The target is a DNA alkylation repair protein from Bacteroidota, or possibly one domain of it: MILPLCFERIQFIPYLDLIEKYSFDSRNFVKKAVNWALRQIGKRNKELGILALHCSQRILLQQHKSAQWIAKDAIRELNDKWN

The starting binder is an antibody Fv with these VH and VL sequences: VH: QVQLVQSGAEVKKPGSSVKVSCKASGGSISDYLISWVRQAPGQGLEWMGWIIANYDLENYAQKFQGRVIITADESSNTAYMELNSLKSEDTAVYYCAKDLQSLRSRSSPFLSQEFDIWGQGTMVTVSS VL: DIVLTQTPLSLPVSLGDQASISCRSSQSLLDEYLNSFLHWYLQKPGQSPKLLIYKVSNRFSGVPDRFSGSGSGTDFTLKISRVEAEDLGVYFCSQALGLLSTTFGAGTKLELK

Folding the sequences together gives this model.
């Protein structure tokens, strides 16, 4: 059992789901807050970085400009950090 | 079906740059993730980076970060890979390849980078 | 970075033999949906690589059913039930966990004894 990593993943998966749900809110401060939350989760460690990148990929595929902006910005930062 | 045709072989001197083209036909390059992979003589495959032209996104292998620039021109349906500051160890065949999954179909939540169509390869020789 | 280790690096066979090629990943390739992003390619001399198997066990279009893939997580296997002359060449495994990067194994050369 990989308790520390498994436990941390479980804690953040619901937040990533919320981020995805609200990624299509085009209000500027919501868009920036959602993007900030996504990037903060993804910067905690490499395992969460991978989960956040997977979330970002799902968001990117939405046909919505706000969602695409959130995802592209997060992908660039997280790829720079963990690549 | 999509086809990828690459530019011809090049001979370069150390310190110079090369720009290899990869022209798509039978489909739009903006519909796919396009990767560049190289193979030194007698050696294995080495991933260099990818571009998703429709989203203006690219990613590079750490080894090539700062030396490689991958671009696409949607009007000519062509992707490009530019490698700068060439060294003799950059002598290789350079391939472009497309991901199996189309960005338009969205049948999968992930781009899994399984490359179904490859260009014919471009030999780049770096010698004095 | 994820490292893929292929064994053996060279696999001499006779036509009609069964062949088995291993690919081991330095970390799990499972995503949160329990998919593994491990793919297999064949490169014949003088040719571009060709996709054989994607996502562990899915045969690409036109690939004969004598090819099969299996495994999960970190340990993966490509099997050829009856080697034919057209199967000779170098086999590569590859992975792409998310959009970070793709890596390839060093290759396994399937060749006649």
């Amino acid at each position: 059992m990989i308790l520390p990593l498994c436990f941390e993943r479980i804690q953040f998966i619901p937040y990533l789901d919320l981020i995805e749900k609200y990624s299509f809110d085009s209000r500027n401060f919501v868009k920036k807050a959602v993007n900030w939350a996504l990037r903060q989760i993804g910067k905690r460690n490499k395992e969460l970085g991978i989960l956040a990148l997977h979330c970002s990929q799902r968001i990117l595929l939405q046909q919505h400009k706000s969602a695409q902006w959130i995802a592209k910005d997060a992908i660039r930062e997280l790829n720079d950090k963990w690549n | 079906q999509v086809q990828l045709v690459q530019s011809g072989a090049e001979v370069k001197k150390p310190g110079s740059s090369v720009k290899v083209s990869c022209k798509a036909s039978g489909g739009s390059i903006s519909d796919y993730l396009i990767s560049w992979v190289r193979q030194a003589p007698g050696q294995g495959l080495e991933w260099m980076g990818w571009i998703i032209a429709n989203y203006d996104l690219e990613n590079y292998a750490q080894k090539f970060q700062g030396r490689v620039i991958i671009t696409a021109d949607e009007s000519s349906n062509t992707a490009y890979m530019e490698l700068n500051s060439l060294k003799s160890e950059d002598t290789a065949v350079y391939y472009c390849a497309k991901d199996l999954q189309s960005l338009r179909s969205r049948s999968s939540p992930f781009l899994s980078q399984e490359f179904d169509i490859w260009g014919q390869g471009t030999m780049v020789t770096v010698s004095s | 970075d994820i490292v893929l280790t292929q064994t053996p690096l060279s696999l001499p066979v006779s036509l009609g033999d069964q062949a088995s090629i291993s690919c081991r990943s330095s970390q799990s390739l499972l995503d949160e949906y329990l998919n593994s992003f491990l793919h297999w390619y064949l490169q014949k001399p003088g040719q571009s690589p060709k996709l054989l198997i994607y996502k562990v066990s899915n045969r690409f279009s036109g690939v004969p059913d004598r090819f099969s893939g299996s495994g999960s997580g970190t340990d993966f296997t490509l099997k050829i039930s009856r080697v034919e002359a057209e199967d000779l060449g170098v086999y590569f495994c590859s992975q792409a966990l998310g959009l970070l990067s793709t890596t390839f194994g060093a290759g396994t050369k399937l060749e006649l004894k």

The site is largely helical. In the starting design, CDR-H2 lies against target L60, Q68, K72, I75, R76 and N79 and reaches N83 at the end of the chain. CDR-H3 meets H54, Q57 and R58, while CDR-L3 covers I50, L53, H54, Q57, N79 and W82. Numbering is sequential along each chain; antibody residues are marked VH or VL, and unmarked residues belong to the target. All structures and binding effects described here are computed, and none is measured.

For the VH N54R/VL L34V mutant, predicted affinity rises relative to the starting design. VH 54 in CDR-H2 and VL 34 in CDR-L1 have no steady contact with the target before or after, but the neighbouring VL Y33 comes to rest against H54. The benefit may therefore be indirect, through the way a loop sits, although this mutant cannot show which change is responsible. Both are carried forward.

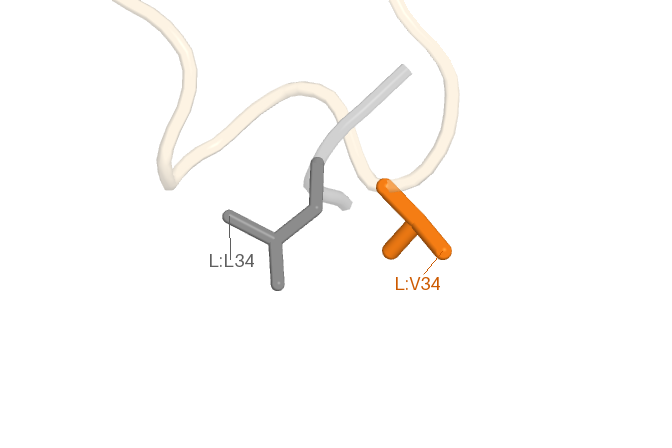
VL L34V is shown with the old side chain in gray and the new one in orange; target residues, blue in these close-ups, are too distant to appear here. Throughout, dashed lines are the polar contacts of just the one model drawn; the text goes by what most predictions agree on, which may be fewer bonds.

The VH Y55F mutant, modelled with the target, appears to bind more strongly than the best design so far. Both rings lie against L60, Q68 and K72, so the contacts alone do not explain the gain. The change removes only a hydroxyl group. Beside a leucine and the aliphatic parts of glutamine and lysine, that group may give up water without finding a good partner. VH F55 is kept.

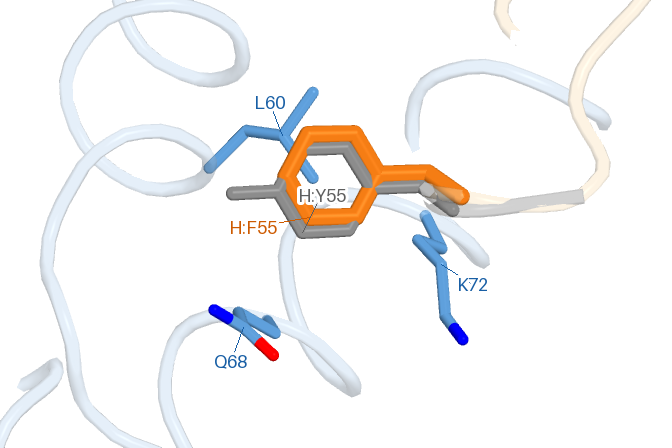
VH Y55F is shown with target L60, Q68 and K72.

With VH F110Y/VL L29F in place, the target is predicted to be engaged about as well as by the best design so far. In CDR-H3, the tyrosine keeps the contact with H54 but trades Q57 for packing and a hydrogen bond with R58. In CDR-L1, VL L29 only grazes L5 and E47, whereas the phenylalanine settles against E47 and I50. The backbones of VL L30 and VL D31 also bond to E47, and VL V34 reaches L51. These added contacts bring no net computed benefit, and neither change is kept.

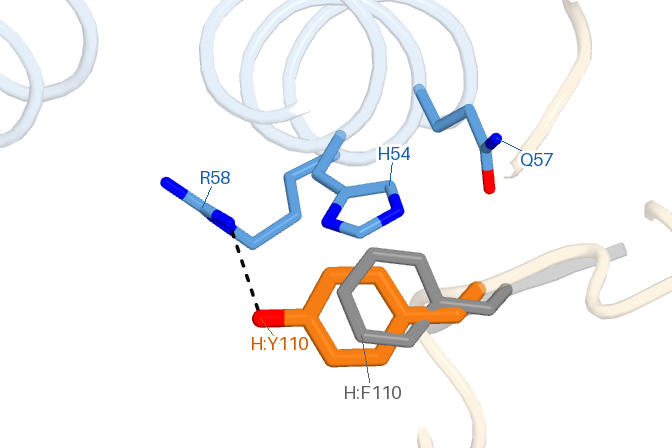
VH F110Y is shown with target H54, Q57 and R58.

For the VH F110L mutant, predicted affinity rises above that of the best design so far. Leucine touches H54 and Q57 just as phenylalanine does. The difference appears elsewhere, as VH F55 and VH L103 both gain contact with L61. A smaller nonpolar side chain here plausibly lets the heavy-chain loops close around that leucine. This change joins the design.

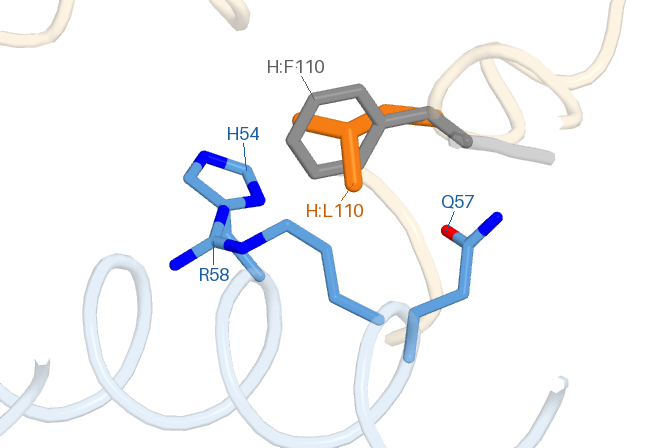
VH F110L is shown with target H54, Q57 and R58.

The VH F55Y mutant appears in the model to be a weaker binder than the best design so far. VH F55 by now touches L60, L61, Q68 and K72, and its backbone forms a hydrogen bond with K72. Restoring tyrosine loses that bond and the L61 contact, and VH L57 parts from L60. The hydroxyl is thus disfavored in a second background, and phenylalanine stays.

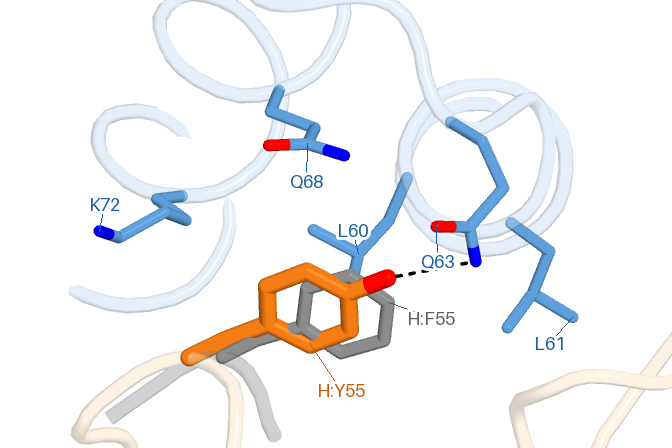
VH F55Y is shown with target L60, L61, Q63, Q68 and K72.

With VL L100Y in place, predicted binding is far worse than for the best design so far. This CDR-L3 leucine sits among I50, N79, W82 and N83. Tyrosine keeps W82 and N83, exchanges the others for K46 and L53, and forms hydrogen bonds to K46 and the backbone of W82. Although VL L97 picks up I50, VH F55 and VH L103 lose L61, and VL L29 loses E47. The larger ring seems to fit only at the expense of packing elsewhere, and it is rejected.

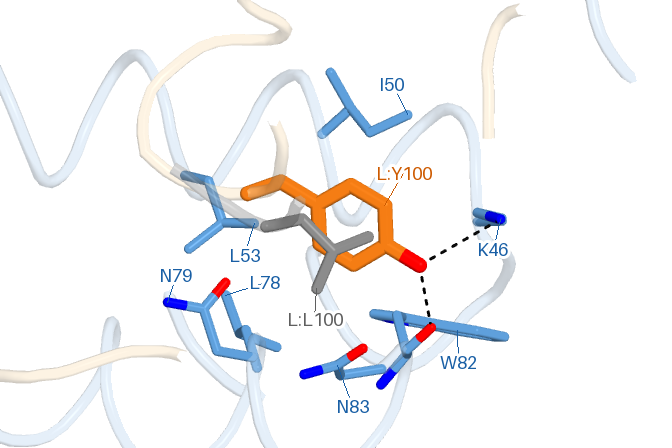
VL L100Y is shown with target K46, I50, L53, N79, W82 and N83.

For the VH F55P mutant, computed affinity falls far below that of the best design so far. Proline still touches L60, Q68 and K72 but misses L61, and the backbone bond to K72 passes to VH D56. VH L57 loses L60 and K72, while VL L99 loses I75. Proline's short ring and constrained backbone probably disturb the seating of CDR-H2. The change is discarded.

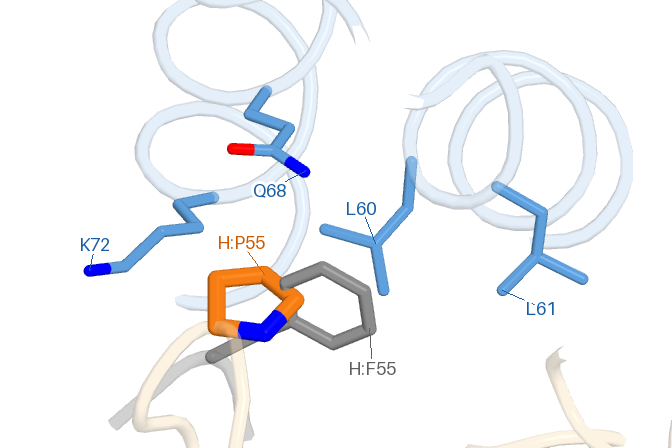
VH F55P is shown with target L60, L61, Q68 and K72.

The VH P109F/L111F mutant is modelled as a weaker binder than the best design so far. At VH 111, phenylalanine preserves both the packing and the backbone hydrogen bond with Q57. At VH 109, it gives up proline's backbone bond to Q57 and touches L61 instead, while VH F55 and VH L103 lose their hold on that residue. The new ring may displace better packing, but the two changes cannot be judged separately. Neither is retained.

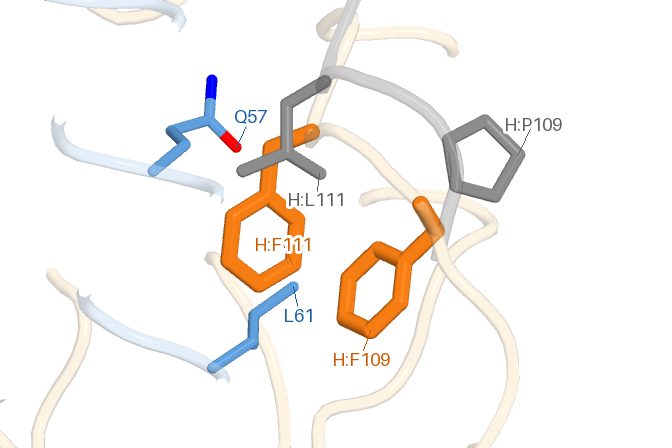
VH P109F/L111F is shown with target Q57 and L61.

With VL L99N in place, the target is predicted to be held far less well than by the best design so far. The CDR-L3 leucine lies against I75, a pairing of nonpolar side chains. Asparagine is similar in size but polar, and it leaves I75 and only brushes L53 and N79. VH F55 also loses L61, VH L57 loses L60 and VL L29 loses E47. The leucine seems to steady the wider interface, and it remains.

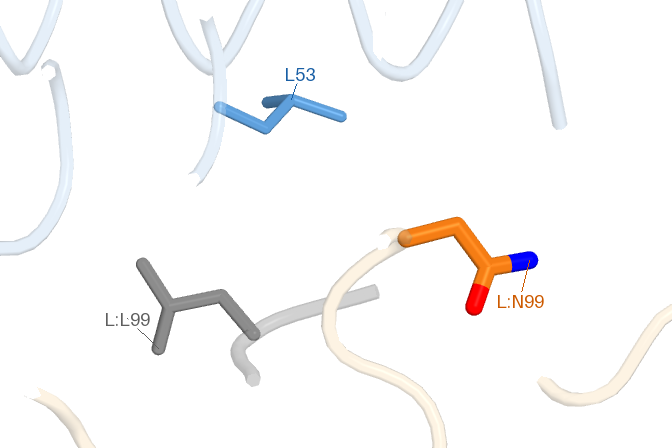
VL L99N is shown with target L53, with the old binder superimposed on the new pose.

For the VH F55G mutant, predicted affinity drops steeply from that of the best design so far. With no side chain, the position loses L60, L61 and Q68, makes only a faint contact with K72 and no longer bonds to it. VL L29 also leaves E47. Glycine removes the ring's buried surface and may loosen the loop, so it is not adopted.

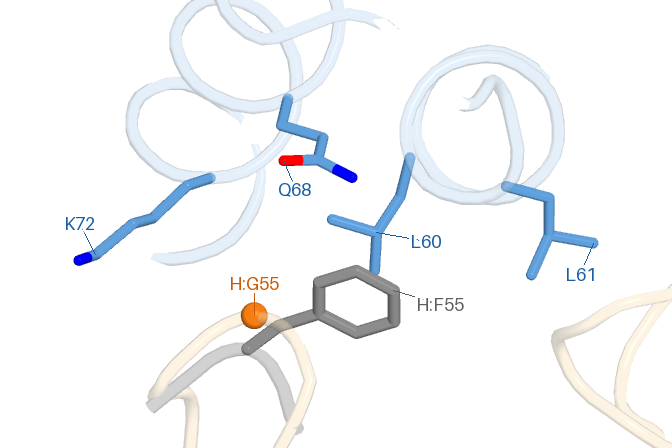
VH F55G is shown with target L60, L61, Q68 and K72.

The VH F55V/L57W mutant appears, in the modelled complex, to bind far more weakly than the best design so far. Valine keeps L60, Q68 and the backbone bond to K72, but no longer lies against L61 or K72. Tryptophan touches the same residues as VH L57, namely L60, K72, I75 and R76, yet the whole pose shifts. VL L30 gains K46 and VL L100 gains I75, while VH N59 leaves N79 and the backbone bonds from VH D56 to R76 and VH Y60 to N83 break. Too little bulk at one position, too much at the other, or both could be responsible. The pair is set aside.

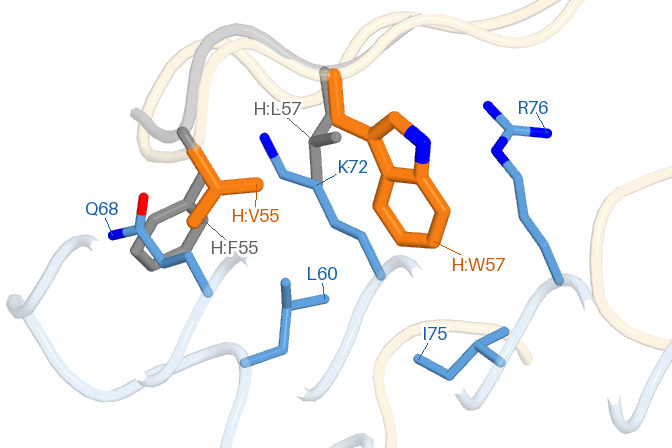
VH F55V/L57W is shown with target L60, Q68, K72, I75 and R76, with the old binder superimposed on the new pose.

With VL V34L in place, predicted binding is worse than for the best design so far. Valine only just reaches I50, and leucine makes no steady contact. CDR-L1 nevertheless rearranges: VL E32 gains packing with L51, a hydrogen bond to H54 and a salt bridge with R58, while VL Y33 loses H54 and VL L29 loses E47. VH L57 also leaves L60. This reversal isolates one of the first mutant's changes and suggests that valine helps by positioning its neighbours. Valine is retained.

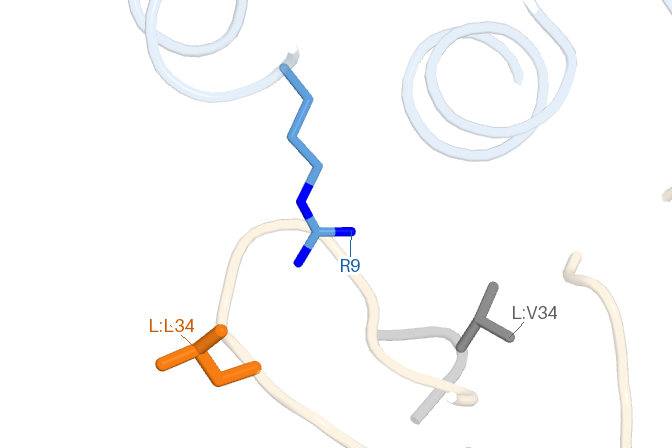
VL V34L is shown with target R9, with the old binder superimposed on the new pose.

For the VL L99S mutant, computed affinity falls well short of that of the best design so far, a large loss. Serine gives up I75 and makes only glancing contact with Q57 and N79. VL L97 gains I50, but VH L57 again loses L60. Like asparagine, serine apparently cannot replace leucine's nonpolar surface, and it is dropped.

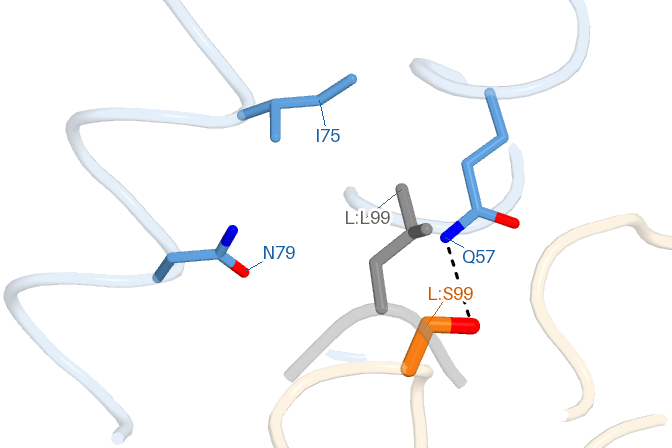
VL L99S is shown with target Q57, I75 and N79.

The VH F55R mutant is modelled as a far weaker binder than the best design so far. Arginine forms hydrogen bonds to the backbones of L60, L61 and Q62, and it keeps L60, Q68 and the backbone bond to K72. VL L97 gains I50 as well. However, the ring's packing against L61 and K72 is gone. The new bonds probably cannot repay the cost of placing a charge among leucines and near a lysine. Phenylalanine stays.

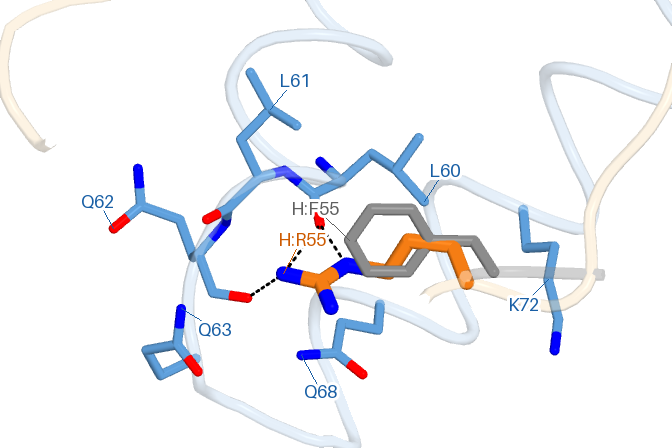
VH F55R is shown with target L60, L61, Q62, Q68 and K72.

With VL V34N/L99P in place, the target is predicted to be engaged far less well than by the best design so far. Asparagine makes no steady contact, and proline meets L53 instead of I75. VH P109 gains R58, and VL E32 touches and bonds to H54 as VL Y33 leaves it. VH F55 loses L61, and VL L29 loses E47. The loss of I75 echoes the other changes at VL 99, though either change could contribute here. Neither is kept.

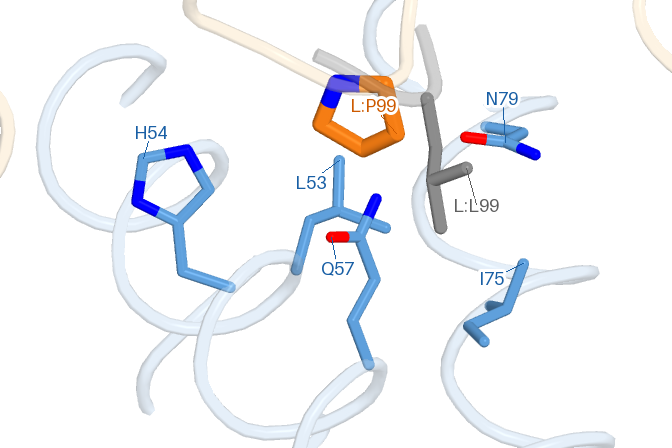
VL L99P is shown with target L53, H54, Q57, I75 and N79.

The best design overall carries VH N54R/Y55F/F110L and VL L34V. Its interface is modelled with confidence, and it is predicted to bind far better than the starting design. Its sequences are: VH: QVQLVQSGAEVKKPGSSVKVSCKASGGSISDYLISWVRQAPGQGLEWMGWIIARFDLENYAQKFQGRVIITADESSNTAYMELNSLKSEDTAVYYCAKDLQSLRSRSSPLLSQEFDIWGQGTMVTVSS VL: DIVLTQTPLSLPVSLGDQASISCRSSQSLLDEYVNSFLHWYLQKPGQSPKLLIYKVSNRFSGVPDRFSGSGSGTDFTLKISRVEAEDLGVYFCSQALGLLSTTFGAGTKLELK

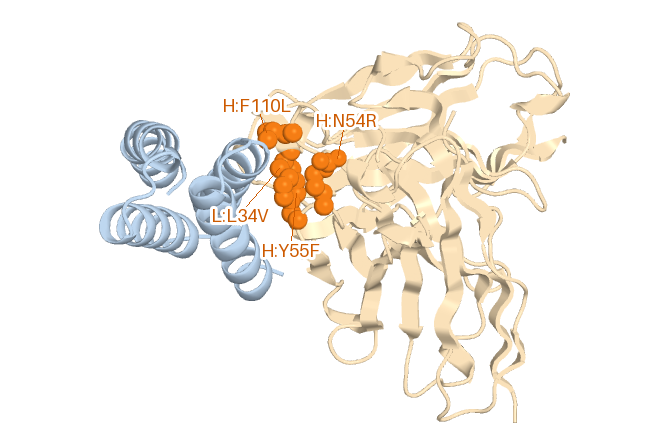
The whole final complex is shown with the target in pale blue, the binder in pale orange and the side chains that differ from the start as orange spheres.

Against this target, the predictions favor nonpolar side chains of well-matched size. VH 55 does best as phenylalanine, covering L60, L61, Q68 and K72, with VH L57 and VH L103 adding to the packing around the two leucines. Leucine is favored at VL 99 against I75, at VL 100 among I50, N79, W82 and N83, and at VH 110 against H54 and Q57. Valine at VL 34 seems to support the contact between VL Y33 and H54, while the contribution of VH R54 remains unresolved. Around this packing lie backbone hydrogen bonds from VH P109 and VH L111 to Q57, VH D56 to R76 and VH Y60 to N83, along with hydrogen bonds from VH N59 to N83 and VL D31 to H54.

The predictions disfavor a hydroxyl, a positive charge, proline or glycine at VH 55, small polar residues at VL 99 and tyrosine at VL 100. They also disfavor the paired phenylalanines at VH 109 and 111, and VH V55 combined with VH W57. New hydrogen bonds and salt bridges do not improve predicted binding in these mutants when they come at the cost of the packing around L60, L61 and I75.